Binder mutations against a streptococcal FCD domain-containing protein

The target is an FCD domain-containing protein from Streptococcus.

Target sequence: MIHVVPQSGTYISKISIKQIEEARFVRETLEKEVFVATCQAVTEEQLKELEKLVILQRTYAQLKDEIEFFQLDEALHQLIYKIADKENVWNWLQTINLPLNRFRFLRLEV

Starting minibinder sequence: MKDRMEYLLEFNESFVEKAKELRKGRKEGSDPEEVKEIEEEIKEVARLEIDRELEEFRELLER

The predicted pose of the binder on its target:
């Protein structure tokens, strides 16, 4: 397979620095507030659920299973937003982050 | 470059640890300033995760 990078310039040219910076601005602004709200609201049971996801992530990292690892990372962030009562905001952010998420998939295949 | 999975694990583990600290502090009625410091550390976890992700993108764009 031709590496997207010399070659990979085609995938990278479809993802602009401006889109990355805009996605970063939105995520940083919202996630700082959401992370705090989650920690303020989390129950002991929800905290155990969060910890379980991170433990599973470590297992898949040791197995070099990037697909399962990143699916767990998304599940973890979704749960974080849900605990903060912002799950619909999380779903909306996935549409804004589409270029960034596609970039993550390209990196995994390379 | 550092393994991205291990990098993200460090942030996620830090988040869980800070969640435990904040929950314990709020439950025990800790000094409000101590609670505020934990909240600022939680914000820093989010910022560092996002900053690392941006740096990774820049490295890929430069290749």
């Amino acid at each position: 397979m031709i590496h997207v990078v010399p070659q990979s310039g085609t995938y990278i040219s479809k993802i602009s620095i401006k889109q990355i910076e805009e996605a970063r601005f939105v995520r940083e602004t919202l996630e700082k507030e959401v992370f705090v709200a989650t920690c303020q609201a989390v129950t002991e049971e929800q905290l155990k659920e969060l910890e379980k996801l991170v433990i599973l992530q470590r297992t898949y990292a040791q197995l070099k299973d990037e697909i399962e690892f990143f699916q767990l990372d998304e599940a973890l962030h979704q749960l974080i937003y849900k605990i903060a009562d912002k799950e619909n905001v999380w779903n909306w952010l996935q549409t804004i982050n589409l270029p960034l998420n596609r970039f993550r998939f390209l990196r995994l295949e390379v | 470059m550092k393994d991205r999975m291990e990098y993200l694990l460090e942030f996620n583990e830090s988040f869980v640890e800070k969640a435990k600290e904040l929950r314990k502090g709020r439950k025990e009625g800790s000094d409000p300033e101590e609670v505020k410091e934990i909240e600022e550390e939680i914000k820093e976890v989010a910022r560092l995760e996002i900053d690392r992700e941006l740096e990774e993108f820049r490295e890929l764009l430069e290749r």

All structures and binding outcomes here are computed predictions, untested by experiment.

1. Problem: If we make E13Y and R23I in the starting binder, do we lose predicted affinity? Solution: No, it is roughly kept. In the binder's first helix, Tyr13 replaces a salt bridge to target Arg58 with a hydrogen bond and packing. Ile23 gives up arginine's hydrogen bond to the target's Val42 backbone, but binder Arg26 takes it over, which may compensate. The starting design remains the incumbent, the best so far.

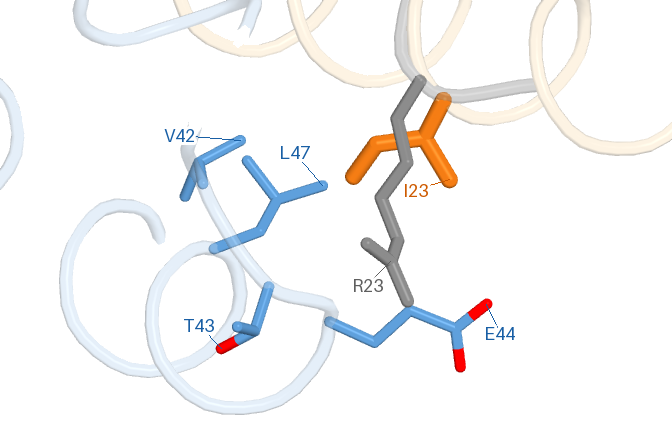
R23I beside target Val42, Thr43, Glu44 and Leu47, with the old side chain gray, the new one orange and the target's residues blue. The close-ups each come from a single predicted structure, whose polar contacts are dashed; the text counts only contacts that most of the models share.

2. Problem: Characterise the predicted binding outcome of E13H, R26N, E39D and L61R. Solution: Greatly impaired binding. His13 loses the salt bridge to target Arg58, while the shorter Asn26 and Asp39 largely give up target Gln40. Near the end of the binder's second helix, Arg61 only grazes target Ile17, where leucine nestled. A charge probably suits that nonpolar spot poorly, though any of these mutations could contribute.

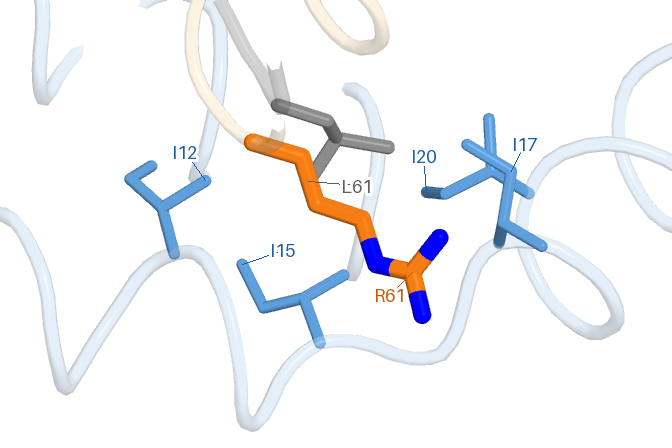
L61R near target Ile12, Ile15, Ile17 and Ile20.

3. Problem: True or false: R26H and I50F would cost the binder some predicted binding. Solution: False; it is largely retained. His26 lets go of target Gln40. In the second helix, Ile50 lay against target Arg24, Arg27 and Glu28, whereas the bulkier Phe50 meets Ile20, Glu21 and Arg24 as the binder shifts position. The rearrangement brings no clear advantage, and the incumbent stays.

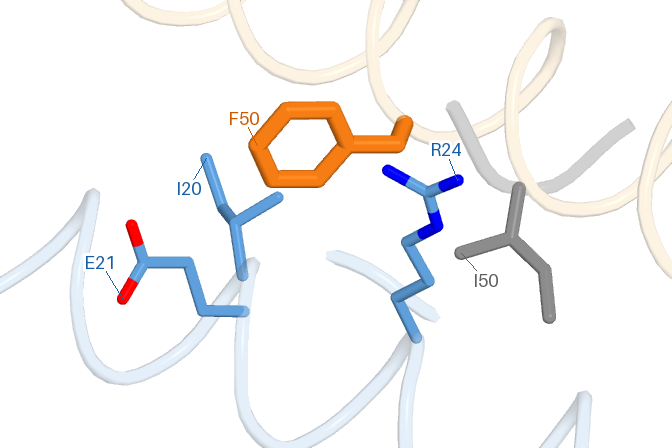
I50F with target Ile20, Glu21 and Arg24, the old binder overlaid on the new pose.

4. Problem: Which direction does predicted binding move with L8P, E39M and K43F? Solution: Downward. Pro8 keeps only Phe69 of the target's Phe69 and Phe70 pair, and proline may distort the first helix. Met39 and Phe43 both reach target Phe35, but the hydrogen bond from binder position 39 to target Gln40 disappears and the binder sits differently.

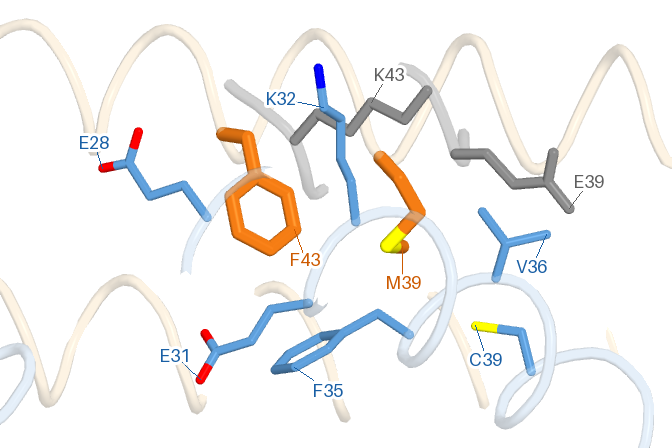
K43F and E39M near target Glu31, Lys32, Phe35 and Val36, the old binder overlaid on the new pose.

5. Problem: If we make M1F, E13M, V16L and A46D, do we lose predicted affinity? Solution: Yes, it falls. Position 1 has no lasting target contact either way. Leu16 adds contact with target Val54, but Met13 cannot form a salt bridge with target Arg58. In the second helix, Ala46 fitted against target Glu31, Lys32 and Phe35. Asp46 leaves that site and lies near target Glu28, a plausible source of repulsion.

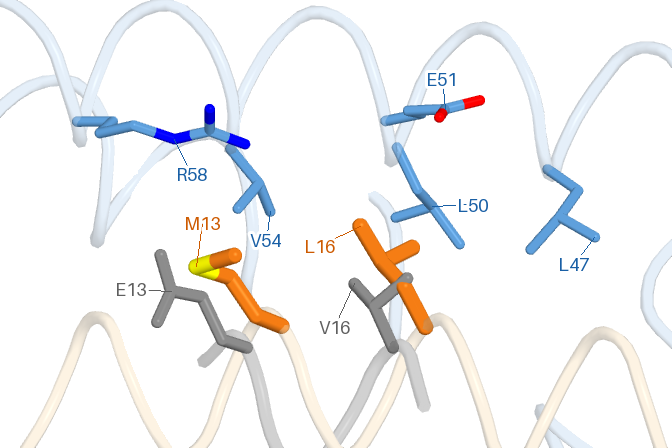
V16L and E13M beside target Leu50, Glu51, Val54 and Arg58.

6. Problem: Characterise the predicted binding outcome of E13S, A19S, K20R and A46G. Solution: Impaired binding. Ser13 still hydrogen-bonds to target Arg58, Ser19 still touches target Cys39, and Arg20 adds a salt bridge to target Glu44. Gly46, however, loses alanine's contacts. Removing that methyl group may both leave a gap and loosen the helix, though this mutant does not isolate the effect.

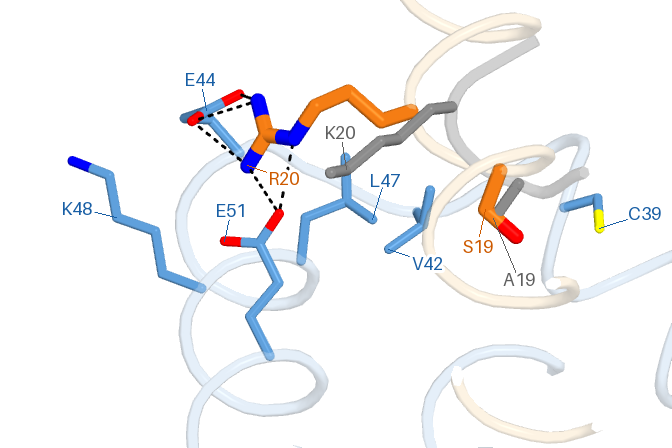
K20R and A19S near target Cys39, Glu44, Leu47 and Glu51.

7. Problem: True or false: E39H, A46G, R58Q and L61H would cost the binder some predicted binding. Solution: True, binding is lost. All four lie in the second helix. His39 drops the hydrogen bond to target Gln40, Gly46 scarcely reaches target Phe35, and neutral Gln58 forfeits the salt bridge to target Glu21. His61 still meets target Ile17. Several small losses may be adding up.

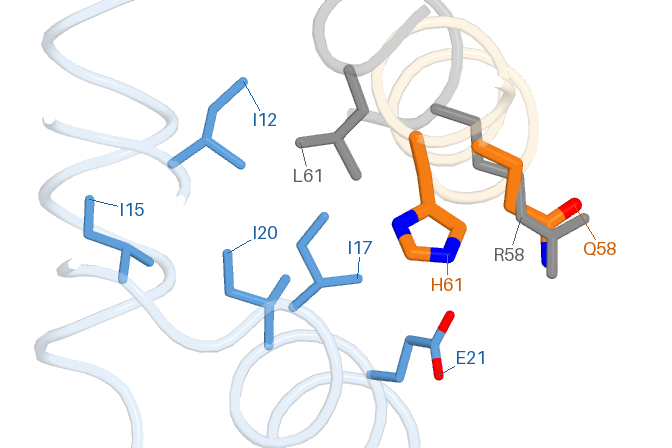
L61H and R58Q near target Ile17, Ile20 and Glu21.

8. Problem: Which direction does predicted binding move with D3V and N12T? Solution: Nowhere; it stays about flat. Asp3, in the binder's opening loop, only brushed target Lys64, so valine gives up little. In the first helix, Thr12 keeps asparagine's hydrogen bond to target Gln57 but drops the one to target Asp73, which therefore seems dispensable. Neither mutation is carried forward.

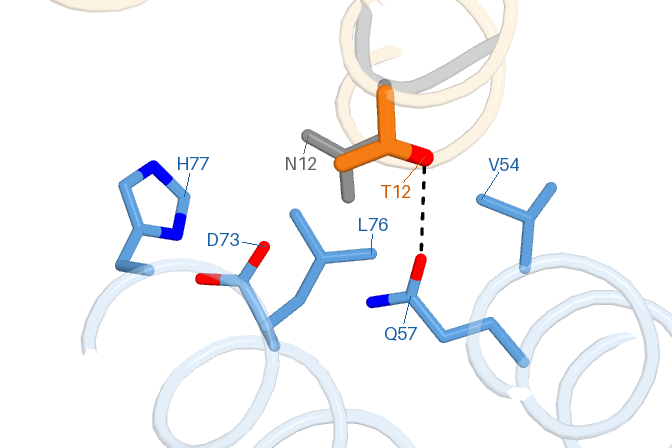
N12T among target Val54, Gln57, Asp73 and Leu76.

9. Problem: If we make N12D, R47N and E53R, do we lose predicted affinity? Solution: Yes, it falls sharply. Asp12 puts a negative charge beside target Asp73. In the second helix, Glu53 formed salt bridges with target Arg27 and Arg104, and Arg53 now faces both with a like charge. These repulsions probably outweigh the new bonds from Arg53 to target Asp73 and from Asn47 to target Lys32.

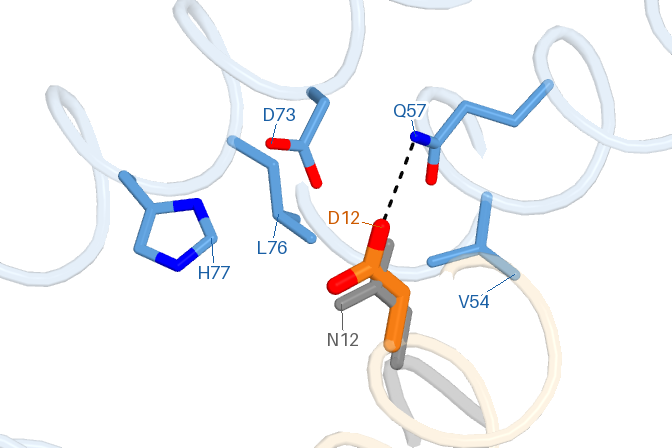
N12D near target Gln57, Asp73 and Leu76.

10. Problem: Characterise the predicted binding outcome of L8I and R58K. Solution: Essentially unchanged binding. Like leucine, Ile8 rests against target Phe69 and Phe70. Lys58 preserves the salt bridge to target Glu21 and also touches target Ile17. Both mutations conserve side-chain character, which likely explains the tie. The incumbent stays.

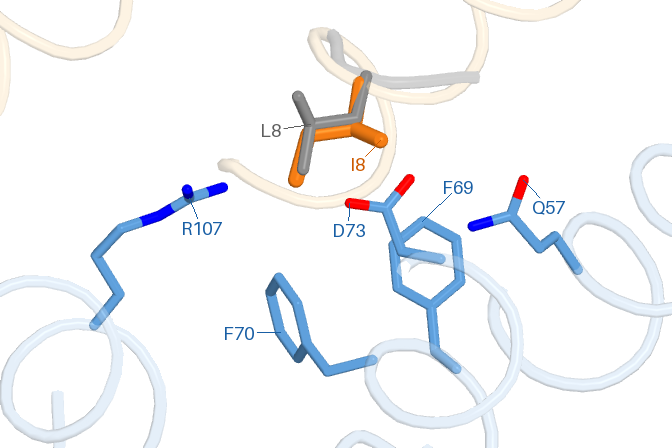
L8I beside target Phe69 and Phe70.

11. Problem: True or false: N12S and R26L would cost the binder some predicted binding. Solution: False; it gains binding. Ser12 keeps the hydrogen bond to target Gln57 while withdrawing from target Asp73 and Leu76. Leu26 touches target Gln40, as arginine did, and binder Phe11 now reaches target Phe35 and His77. A smaller residue at 12 may let the helix settle better, but the credit cannot be divided. This mutant becomes the incumbent.

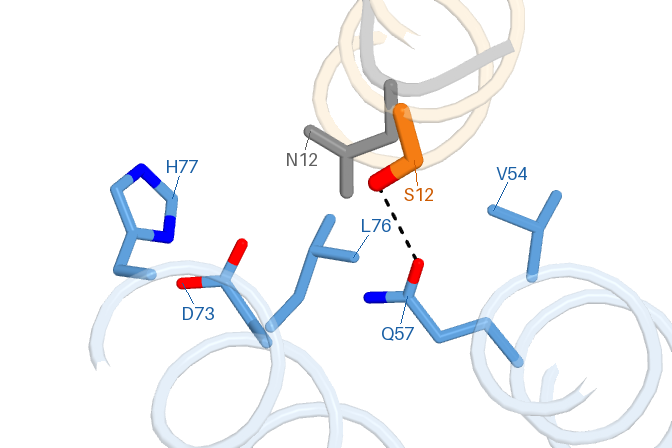
N12S among target Val54, Gln57, Asp73 and Leu76.

12. Problem: Which direction does predicted binding move with A46L and E53R? Solution: Downward. Leu46 meets the same target residues as alanine (Glu31, Lys32 and Phe35), so its bulk finds no new partner. Arg53 again swaps salt bridges with target Arg27 and Arg104 for one with Asp73, and sits near the positive Arg27. Both mutants with this reversal fare worse, casting suspicion on it, though crowding at 46 is also possible.

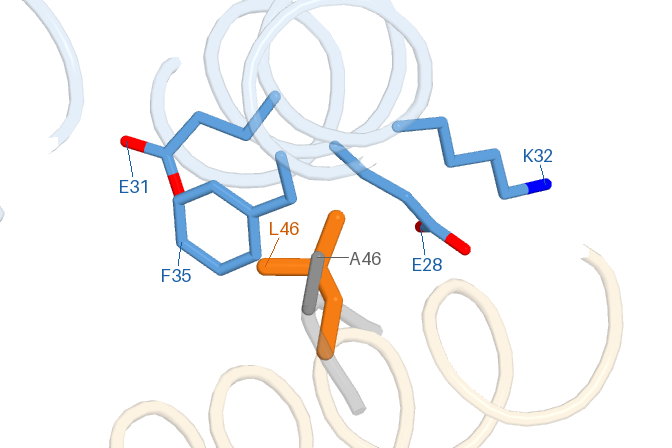
A46L against target Glu31, Lys32 and Phe35.

13. Problem: If we make M1H, F11H, E13F and D51K, do we lose predicted affinity? Solution: No, it is about the same. Position 1 had little contact to lose, and His11 releases target Phe35 and His77. Phe13 exchanges the salt bridge to target Arg58 for packing along Val54, Ile55 and Arg58. Lys51 removes a like-charge pairing with target Glu28. Gains and losses may cancel, and the incumbent stays.

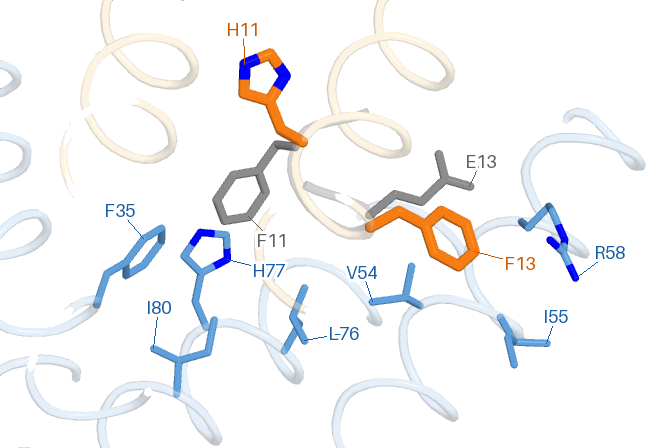
E13F and F11H near target Phe35, Val54, Ile55, Arg58 and His77.

14. Problem: Characterise the predicted binding outcome of I42R, K43R, R47K and L54A. Solution: Severely impaired binding. Arg43 forms a salt bridge with target Glu33, but the other mutated positions in the second helix all disengage. Ile42 covered target Phe35, Val36 and Cys39, Arg47 lay along target Glu28 and Lys32, and Leu54 met target Ile20 and Arg24. Losing the two hydrophobic side chains is the likeliest cause.

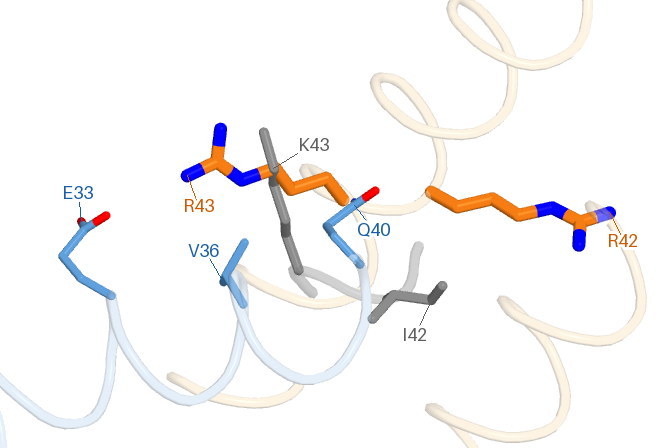
K43R and I42R near target Glu33, Val36 and Gln40, the old binder overlaid on the new pose.

15. Problem: True or false: L9V, L54Y, E56Y and E62A would cost the binder some predicted binding. Solution: False; it gains binding. Val9 keeps leucine's contacts with target Gln57, Arg58 and Phe69, and Tyr54 keeps those with target Ile20 and Arg24. Tyr56 loses a salt bridge to target Arg107, and position 62 stays clear of the target. These contacts do not explain the gain, though binder Glu13 and Val16 now reach target Val54 and binder Glu6 regains a salt bridge to target Arg58. All four mutations enter the incumbent.

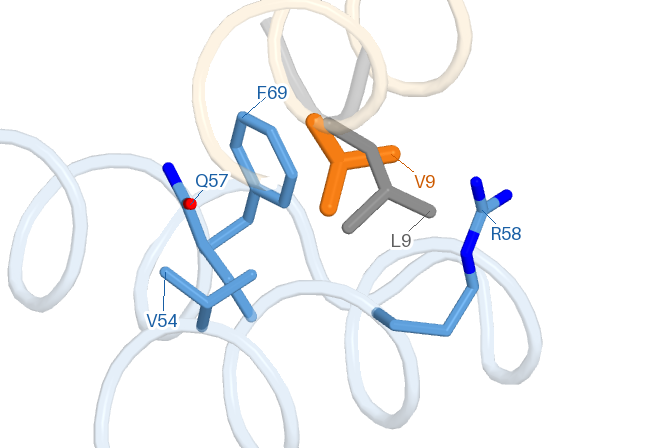
L9V beside target Val54, Gln57, Arg58 and Phe69.

16. Problem: Which direction does predicted binding move with L22M, R23Y and K43R? Solution: Nowhere; it stays about level. Met22 keeps the contacts with target Cys39 and Gln40, and Arg43 keeps the salt bridge to target Glu33. Tyr23 gives up polar bonds to the target's Val42 backbone and Glu44 but spreads its ring as far as Leu47, apparently an even trade. The incumbent stays.

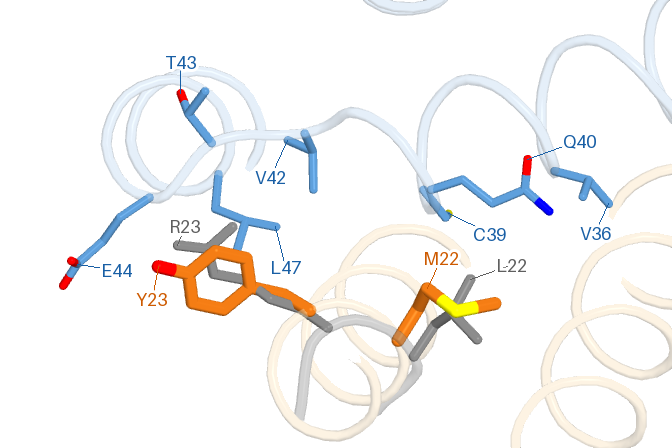
R23Y and L22M along target Cys39, Gln40, Val42, Thr43, Glu44 and Leu47.

17. Problem: If we make E10A, L26Y and E49D, do we lose predicted affinity? Solution: Yes, it falls steeply. Position 10 only skims target Arg58 before and after, and Tyr26 makes fuller contact with target Gln40. In the second helix, Asp49 keeps glutamate's hydrogen bond to target His77 and remains near the negative target Glu31. A shorter acid may fit badly here, but the contacts do not account for so large a drop.

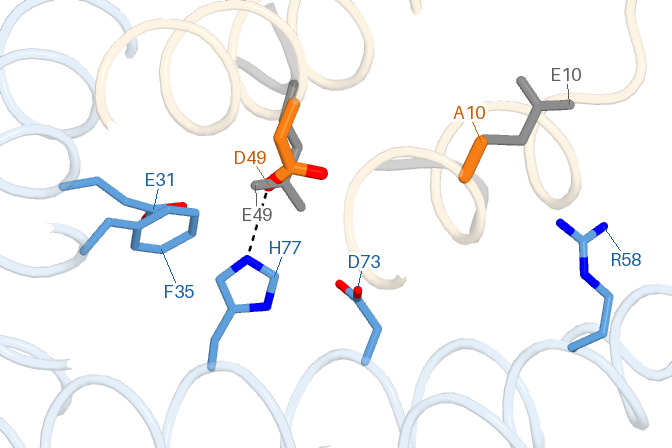
E49D and E10A with target Glu31, Arg58, Asp73 and His77.

18. Problem: Characterise the predicted binding outcome of R23Y, V35I and E49I. Solution: Improved binding. Tyr23 again trades polar bonds for packing, and position 35 stays off the target. Ile49 sacrifices the hydrogen bond to target His77, but removes an acid from beside target Glu31 and Asp73 and leans on target Phe35. Since R23Y brought no gain in mutant 16, E49I is the likeliest contributor, although it is not isolated. All three mutations enter the incumbent.

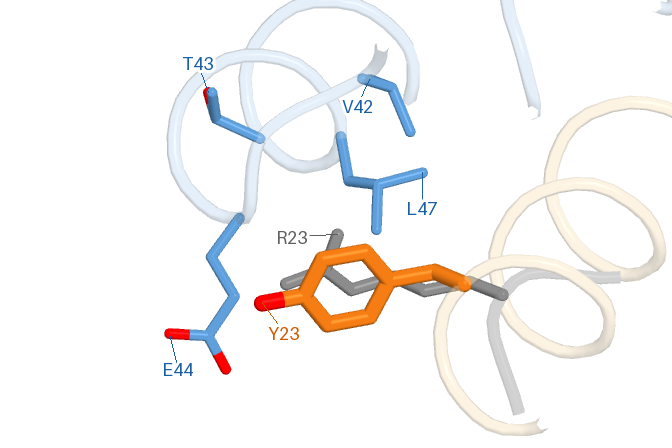
R23Y beside target Thr43, Glu44 and Leu47.

19. Problem: True or false: L8N, K20N, Y56L and R58F would cost the binder some predicted binding. Solution: True, binding is lost. Polar Asn8 gives up target Phe70, while Asn20 and Phe58 lose salt bridges to target Glu51 and Glu21, respectively. In the incumbent, Tyr56 now hydrogen-bonds to target Glu66 and lies against Phe70; leucine lacks the hydroxyl and hardly reaches that ring. The losses probably accumulate, and the incumbent stays.

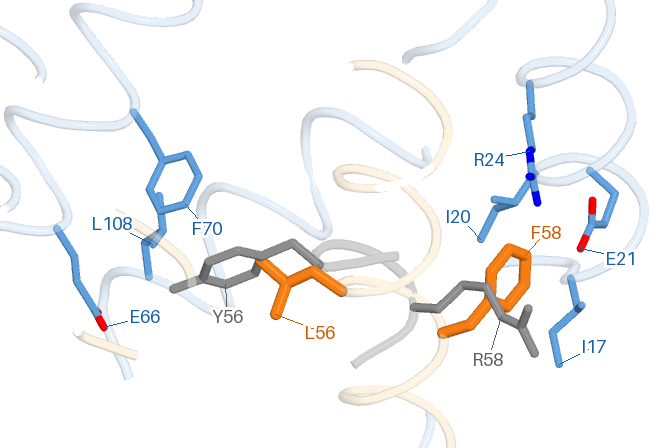
R58F and Y56L near target Ile17, Ile20, Glu21, Glu66 and Phe70.

The best design overall is mutant 18, which carries L9V, N12S, R23Y, R26L, V35I, E49I, L54Y, E56Y and E62A. It is predicted to bind far better than the starting design, with a confidently modelled interface.

Final minibinder sequence: MKDRMEYLVEFSESFVEKAKELYKGLKEGSDPEEIKEIEEEIKEVARLIIDREYEYFRELLAR

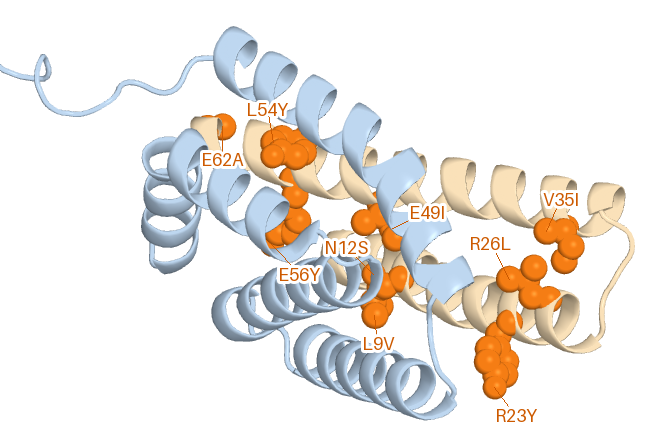
The final complex, with the target pale blue, the binder pale orange and side chains that differ from the start as orange spheres.

The predictions favor two helices that cover the target's nonpolar patches, though each position's role is inferred from combined mutations. In the binder's first helix, they favor leucine or isoleucine at 8 against target Phe69 and Phe70, and a small, uncharged residue at 12 near target Val54 and Gln57. Binder Phe15, Ile42, Ala46 and Ile49 gather around target Phe35, and every mutant that replaces Ala46 fares worse. Binder Tyr54, Phe57 and Leu61 supply hydrophobic bulk around target Ile20.

Among polar contacts, the predictions favor binder Lys20 facing target Glu51, binder Glu39 facing target Gln40, binder Glu53 facing target Arg27, and a positive residue at binder position 58 facing target Glu21. Binder positions 13 and 23 can trade polar bonds for aromatic packing. The changes to avoid are acids at binder positions 12, 46 and 49, close to the target's own acids; arginine at 42, 53 or 61; proline or asparagine at 8; glycine at 46; and alanine at 54.